The target was a TlpA family protein disulfide reductase from Gammaproteobacteria, a relative of thioredoxin. The site lay across a stretch of helix and several neighbouring loops, and the binder was a miniprotein of 78 residues.

Target sequence: MNQLLRTVSYIFISYLIVISFSLQAYETAKPWQLKTQDGQLISLAQYKNKPVILHFWATWCPYCKKIQPTLVELQKKYQEQGVELISISFKEDEGTLPQDEINSRGYSFITAVMGEEVAELYDVRGTPTTFFINRKHEIIFKTSSSNKADPRLELALKEIIKI

Starting binder sequence: MYIYVKSKNSKLLEGLVDALEAMGEDSADFRTADKEDGYYIFELEFELEDDLDALREKIENWVKDNGLEDKIEVEVER

Structure prediction before any mutation:
Amino acid sequence: MNQLLRTVSYIFISYLIVISFSLQAYETAKPWQLKTQDGQLISLAQYKNKPVILHFWATWCPYCKKIQPTLVELQKKYQEQGVELISISFKEDEGTLPQDEINSRGYSFITAVMGEEVAELYDVRGTPTTFFINRKHEIIFKTSSSNKADPRLELALKEIIKI
Amino acid sequence: MYIYVKSKNSKLLEGLVDALEAMGEDSADFRTADKEDGYYIFELEFELEDDLDALREKIENWVKDNGLEDKIEVEVER
Repeated sequence: MNQLLRTVSYIFISYLIVISFSLQAYETAKPWQLKTQDGQLISLAQYKNKPVILHFWATWCPYCKKIQPTLVELQKKYQEQGVELISISFKEDEGTLPQDEINSRGYSFITAVMGEEVAELYDVRGTPTTFFINRKHEIIFKTSSSNKADPRLELALKEIIKI
Repeated sequence: MYIYVKSKNSKLLEGLVDALEAMGEDSADFRTADKEDGYYIFELEFELEDDLDALREKIENWVKDNGLEDKIEVEVER
């Protein structure tokens, strides 16, 4: 009788543990709409059903210069899985041309500009801050790493590309 | 625990960062940059107080040796 009650308790406890792991929820990436340097509208909703690297940066930030080549390389590596790299520039000096700066660095990823309110919405305190967002637009990973060898960046990419 | 280095001139802070890298300094857990009220603010985050104290001294010495005490502010938050 005591052995049967222990066995049932272990089965019930194991079932509760499995249910708890199955109920993990990621934070939903908040919607936003901004303009590009040329005045075109860009929004997170345009990337529905795509894995997204969302990169908050500024032209004056040296740590952004350090990590951007890695983000570009990772997007290219997973391009066939539909990964998009987009960025939001914020806290720029007046007259700054952030898309021209991206292009002059040899990159082609799009940047939105005047992103201060969206940075606040995403609780971005400084630059760089990079979000890894899955196809359901859930935030899987947020980091301020500027380390090109950070293994968490590619691990996050492998997670966000899952269907 | 944090070190903040602040200047109205981001190029001076870039020079400090380059100098620290040349000394082999990588003891900060995280490095971020911000801009507030016309100041560029480079933030260095530490888990260990001894690592913070060691880097703080190197930063203050570099600023002094380059005559930049009136251009670069160094703050420590424990």

All structures and binding effects described here were predicted by computation, and none was measured.

Target W60, P62 and Y63 formed a largely hydrophobic patch, covered by E14 and V17 from the binder's first helix, A33 and K35 from its second strand, and Y40 and F42 from its third. The backbone of binder A33 hydrogen-bonded to target T127. Binder E21, D34 and K35 formed salt bridges with target K66, K91 and D93, respectively, and binder Y40 also hydrogen-bonded to D93. Each design was built from, and compared with, the best one so far, called the parent.

The first design, K35Y/E43L, was predicted to diminish binding sharply. Tyrosine at position 35 still lay against target W60 but had no charge to pair with target D93. On the third strand, E43 had only grazed target R125, and leucine found no lasting partner. The lost salt bridge was the likelier cause, although the edits were not separated.

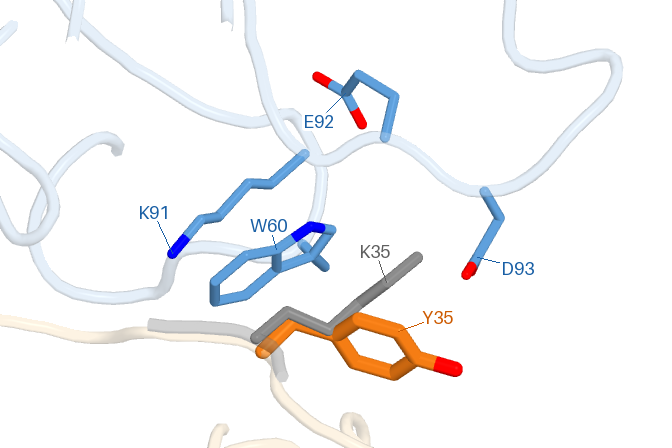
Binder edit K35Y, with the old side chain in gray, the new one in orange, and target W60, K91, E92 and D93 in blue. Only one of the repeated predictions is pictured each time, with dashes for its possible hydrogen bonds; the text goes by what most predictions agree on, which may be fewer bonds.

With E21L/F30Y, computed binding went down. Leucine on the first helix still touched target K66 but gave up the salt bridge that E21 had made. On the second strand, F30 had lacked a steady contact, whereas tyrosine hydrogen-bonded to target R152. Binder R31 also came close to target K66, and this meeting of positive charges, together with the lost bridge, may have outweighed the new bond.

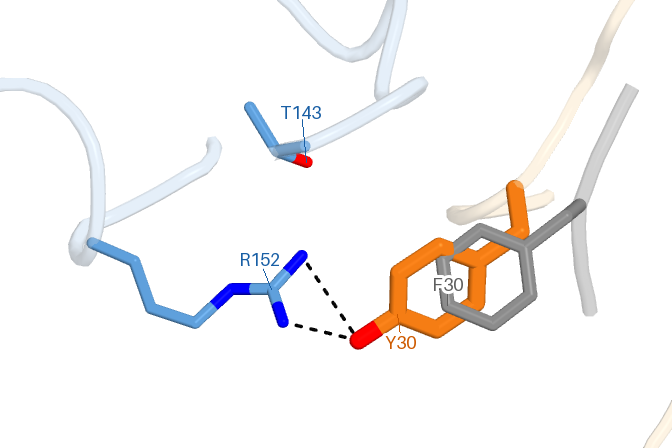
Binder edit F30Y with target T143 and R152.

V17Q/T32Y was expected to reduce affinity. V17 had rested on target Y63, and glutamine reached P62 as well. T32 had brushed target T127 and S144, while tyrosine lay against G126 and S144 and hydrogen-bonded to the G126 backbone. However, binder A33 lost a backbone hydrogen bond to T127. The added contacts perhaps could not repay a disturbed strand and a polar amide placed on a hydrophobic patch.

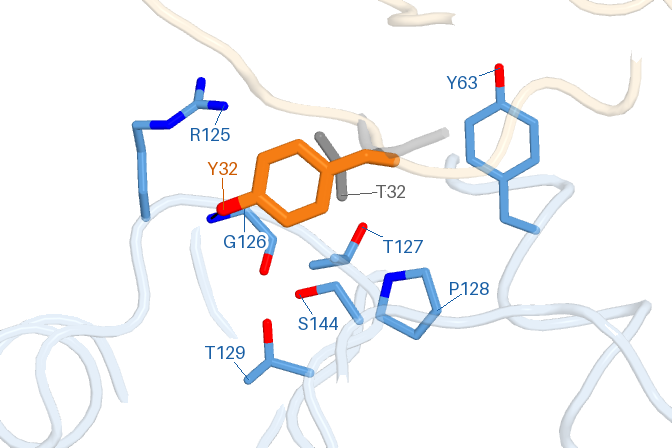
Binder edit T32Y among target residues including G126, T127 and S144.

The modelled interaction got weaker with E14R/A33I. Arginine touched target P62, as glutamate had. Isoleucine kept the contacts of A33 and added P62, but binder F42 lost its hold on that proline. The branched side chain may have crowded its neighbour, though the charge reversal at position 14 could also have been responsible.

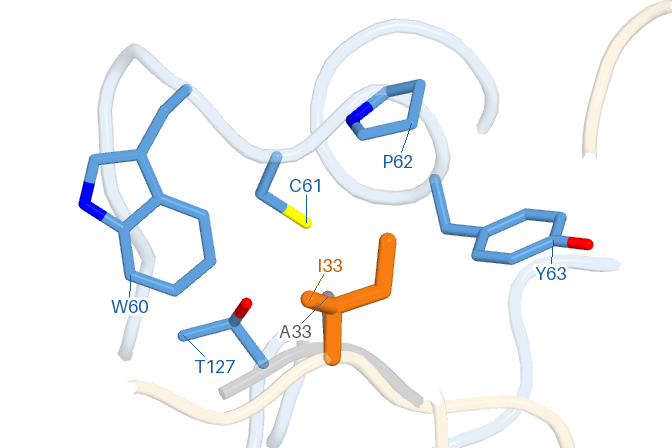
Binder edit A33I with target W60, C61, P62, Y63 and T127.

The single edit Y40R was predicted to be severely damaging. Tyrosine had set its ring against target W60 while hydrogen-bonding to target D93. Arginine might seem a natural partner for an aspartate, yet this design could not be placed reliably on the target, so its contacts were unknown. A flexible, charged chain was presumably a poor substitute for a rigid ring with a polar tip.

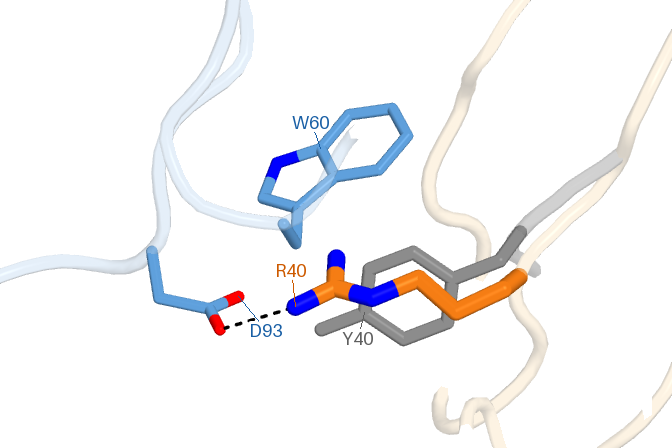
Binder edit Y40R beside target W60 and D93.

For T32Q/Y40W, computed binding fell steeply. In the parent, T32 had made only glancing contacts, while Y40 had engaged target W60 and D93. No dependable arrangement emerged for the new complex. Tryptophan is aromatic but bulkier than tyrosine and lacks its hydroxyl, which could have mattered, although the glutamine could not be excluded as a cause.

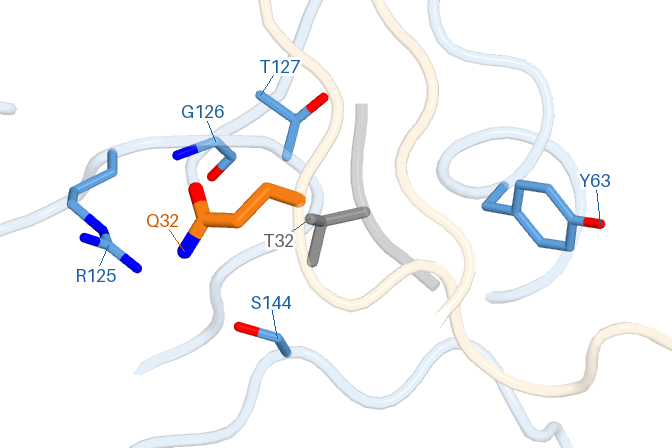
Binder edit T32Q with target Y63, R125, G126, T127 and S144.

K35E, a charge reversal, was expected to reduce affinity greatly. The lysine had lain along target W60 and paired with target D93. The model gave no trustworthy position for the edited binder, but repulsion between the new glutamate and D93 was a plausible reason.

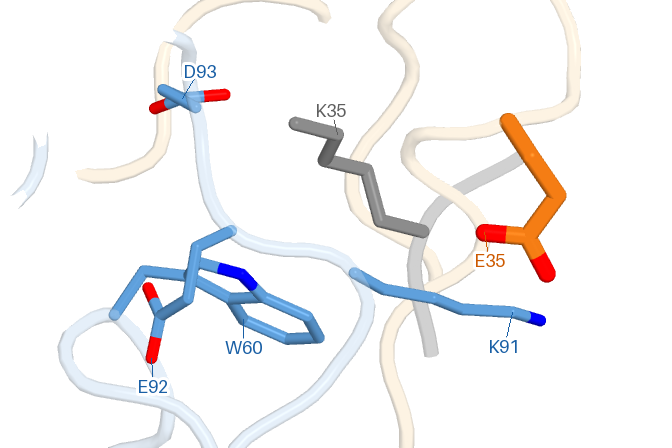
Binder edit K35E, laid onto the parent's pose, with target W60, K91, E92 and D93.

At the same position, K35I was predicted to diminish binding. Isoleucine preserved the contact with target W60 and added one with target K91, but the salt bridge to D93 disappeared. Because this edit stood alone, it suggested that hydrophobic contact could not replace the positive charge. The penalty was milder than with glutamate, as would be expected for removing a charge instead of reversing it.

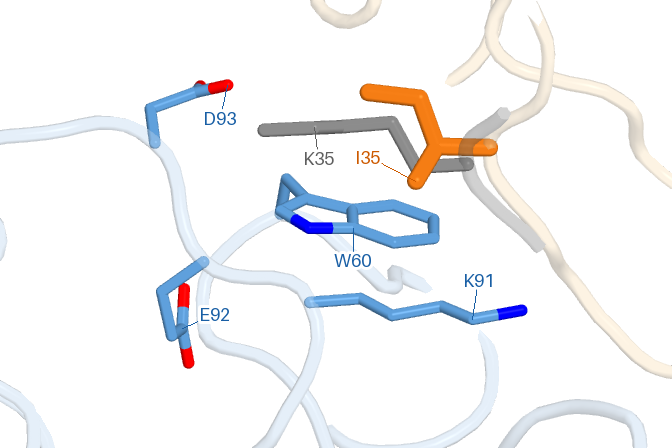
Binder edit K35I near target W60, K91, E92 and D93.

K35R/L44N made the modelled interaction weaker. Arginine retained both the W60 contact and the D93 salt bridge, and it also reached target K91. On the third strand, L44 had lightly touched target Y63, and asparagine did not. These contacts did not readily explain the result. Arginine may have fitted less well than lysine, or a polar residue at 44 may have unsettled the binder's own packing.

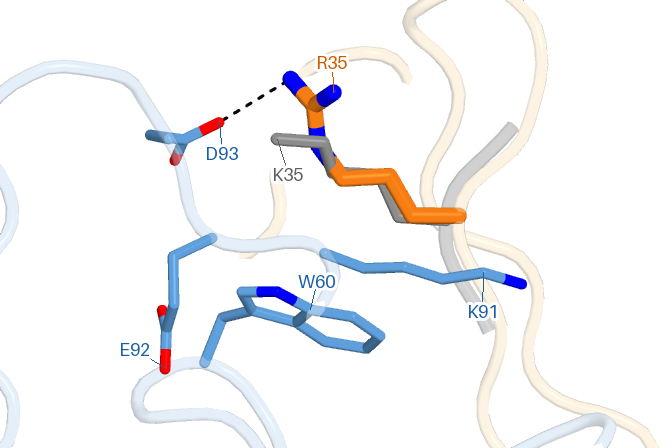
Binder edit K35R alongside target W60, K91, E92 and D93.

The pair R31K/Y40H was predicted to be damaging. R31 had skimmed target S144, whereas lysine settled against target Y63. Histidine reproduced both roles of tyrosine, touching target W60 and hydrogen-bonding to D93. Its smaller ring may have filled those roles less well, but the contacts showed no clear defect, and neither edit was tested alone.

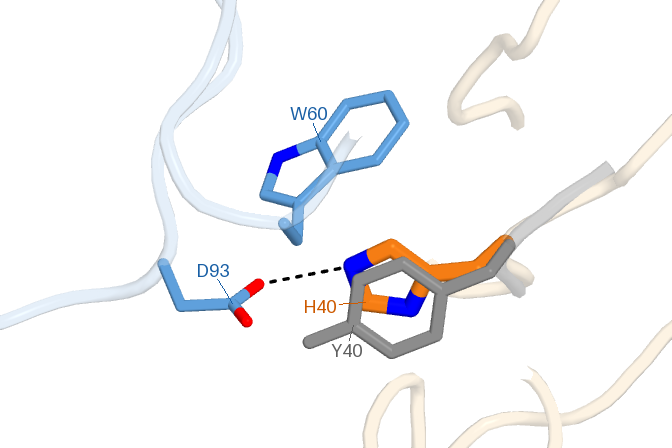
Binder edit Y40H with target W60 and D93.

R31G was predicted to boost binding. In place of the arginine's marginal contact with target S144, the glycine backbone hydrogen-bonded to target S146, and binder K35 gained a contact with target K91. Removing a long, positively charged side chain may have let the second strand sit more comfortably on the target. This design became the parent.

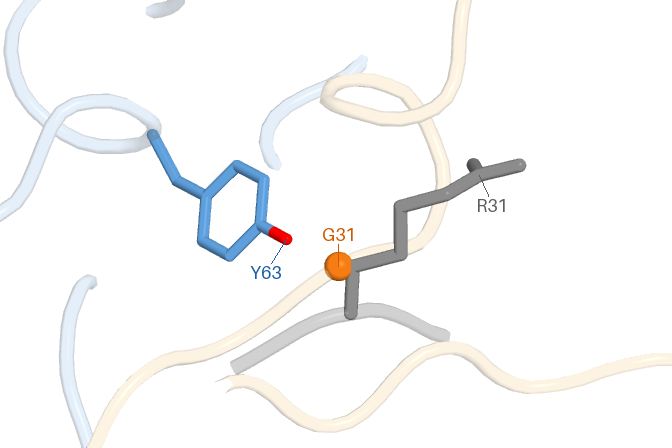
Binder edit R31G beside target Y63.

On that background, E14D/A28K lowered computed binding. In the new parent, E14 had formed a salt bridge with target K65, and the loop residue A28 had rested against target K66. The shorter aspartate scarcely reached K65, and the lysine left K66 and merely grazed target N147. Binder T32 gained contacts with target G126 and T127, while A33 lost target Y63. Insufficient reach at 14 and charge repulsion at 28 were both reasonable explanations.

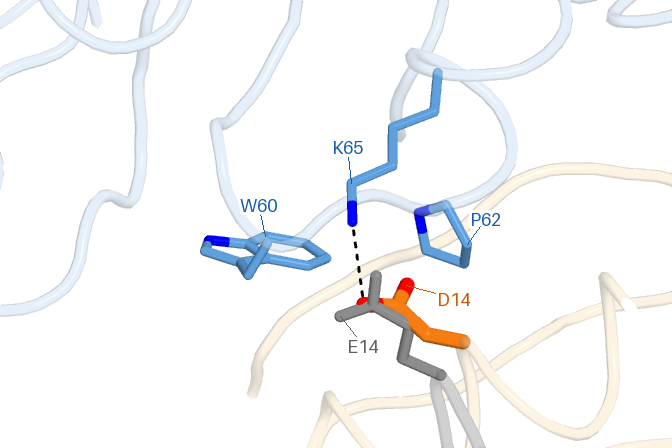
Binder edit E14D with target W60, P62 and K65.

The modelled interaction became far weaker with D29L/D34P. These second-strand aspartates had formed salt bridges with target K66 and K91, respectively. Both bridges vanished as leucine moved against target Y63 and proline against W60, and binder A33 lost its contact with Y63. Besides removing charges that complemented the target's lysines, the edits may have distorted the strand, since proline restricts the backbone and lacks an amide hydrogen.

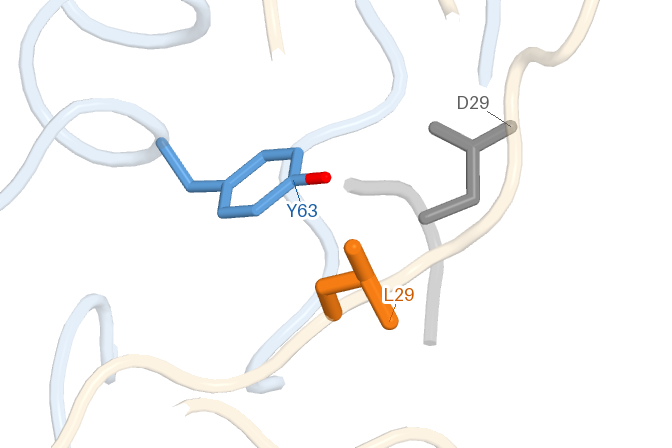
Binder edit D29L near target Y63, with the parent laid onto the new pose.

F30T/F42L was expected to enhance affinity. F30 had only brushed target S146, and threonine made no persistent contact, while leucine covered target P62 and Y63 as F42 had. The larger changes lay elsewhere. Binder A28 gained a hydrogen bond between its backbone and that of target S146, and binder D29 bonded to target N147, although A33 lost W60 and Y63 and K35 lost K91. The smaller side chains apparently let the binder settle differently. Neither could be credited alone, and both were carried forward with R31G.

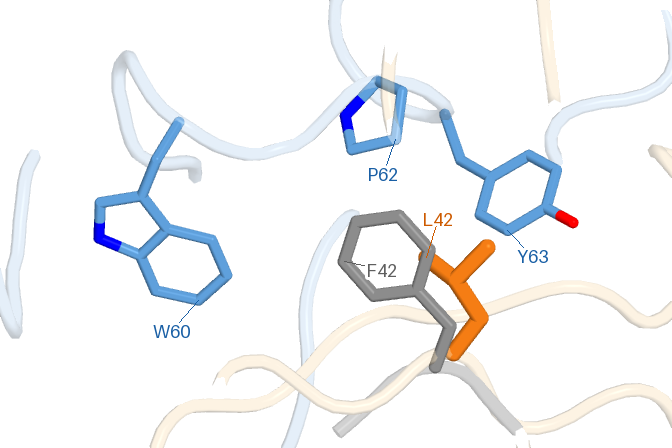
Binder edit F42L with target W60, P62 and Y63.

A33M/L42I was predicted to be tolerated, leaving binding essentially unchanged. Methionine kept the alanine's contact with target C61 and its backbone bonds to T127, and extended to W60 and P62. Isoleucine held target Y63 but released P62. Binder A28 lost its contacts with target S146, while the D29 backbone bonded to that serine and D34 met target G126. Gains and losses seemed to cancel, and the parent was retained.

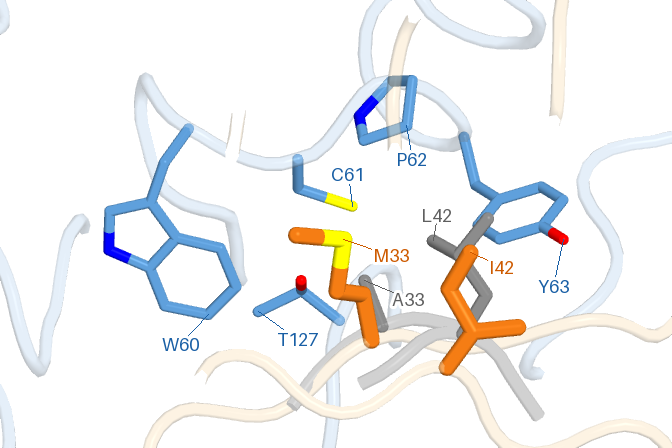
Binder edits A33M/L42I with target W60, C61, P62, Y63 and T127.

With E14Q/G31Y, computed binding went up. Glutamine stayed against target P62 without the glutamate's salt bridge to K65. G31 had made only faint contacts in this parent, whereas tyrosine lay against target Y63, and binder A28 lost its contacts with target S146. Aromatic packing may have outweighed the polar losses, though the glutamine could also have contributed. The earlier gain from glycine thus seemed to reflect the removal of arginine more than a need for a tiny residue. Both edits were kept.

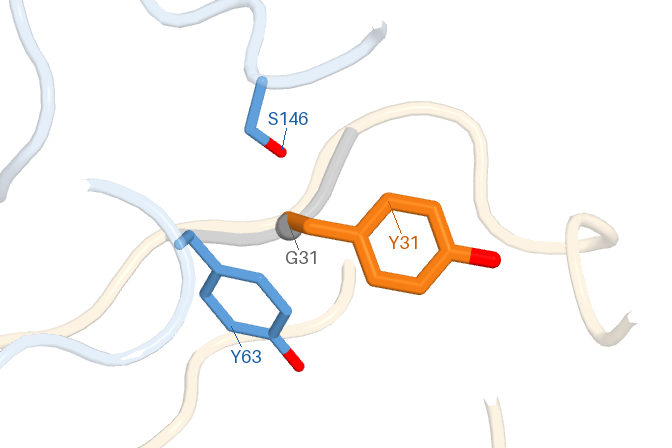
Binder edit G31Y with target Y63 and S146.

This design was the best of the series. It differed from the start by E14Q/F30T/R31Y/F42L, was predicted to bind far better, and had a confidently modelled interface.

Its sequence was: MYIYVKSKNSKLLQGLVDALEAMGEDSADTYTADKEDGYYILELEFELEDDLDALREKIENWVKDNGLEDKIEVEVER

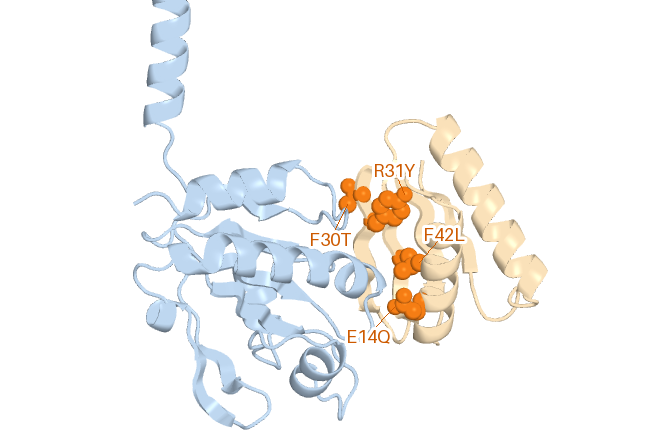
The whole final complex, with the target in pale blue, the binder in pale orange, and side chains that differ from the start as orange spheres.

Taken together, the predictions favored a binder that covered target P62 and Y63 with uncharged, mostly hydrophobic side chains: valine at 17, leucines at 42 and 44, tyrosine at 31 and glutamine at 14. The second strand lay along target T127, with T32 touching it and the backbone of position 33 hydrogen-bonding to it. Alanine sufficed at 33, and methionine was tolerated alongside L42I. Around target W60 and D93, the predictions favored side chains that combined a nonpolar surface with a polar tip, namely lysine at 35 and tyrosine at 40, with an aspartate at 34 to pair with target K91.

The clearest things to avoid, each predicted from a single edit, were removing or reversing the charge at binder position 35 and placing arginine at 40 or 31. Paired edits argued more tentatively against larger residues at 32, other rings at 40, lysine at 28, asparagine at 44, and the loss of the acids at 21, 29 and 34. Extra contacts alone did not ensure better computed binding, particularly when they came at the expense of the polar bonds to target K91, D93 or T127.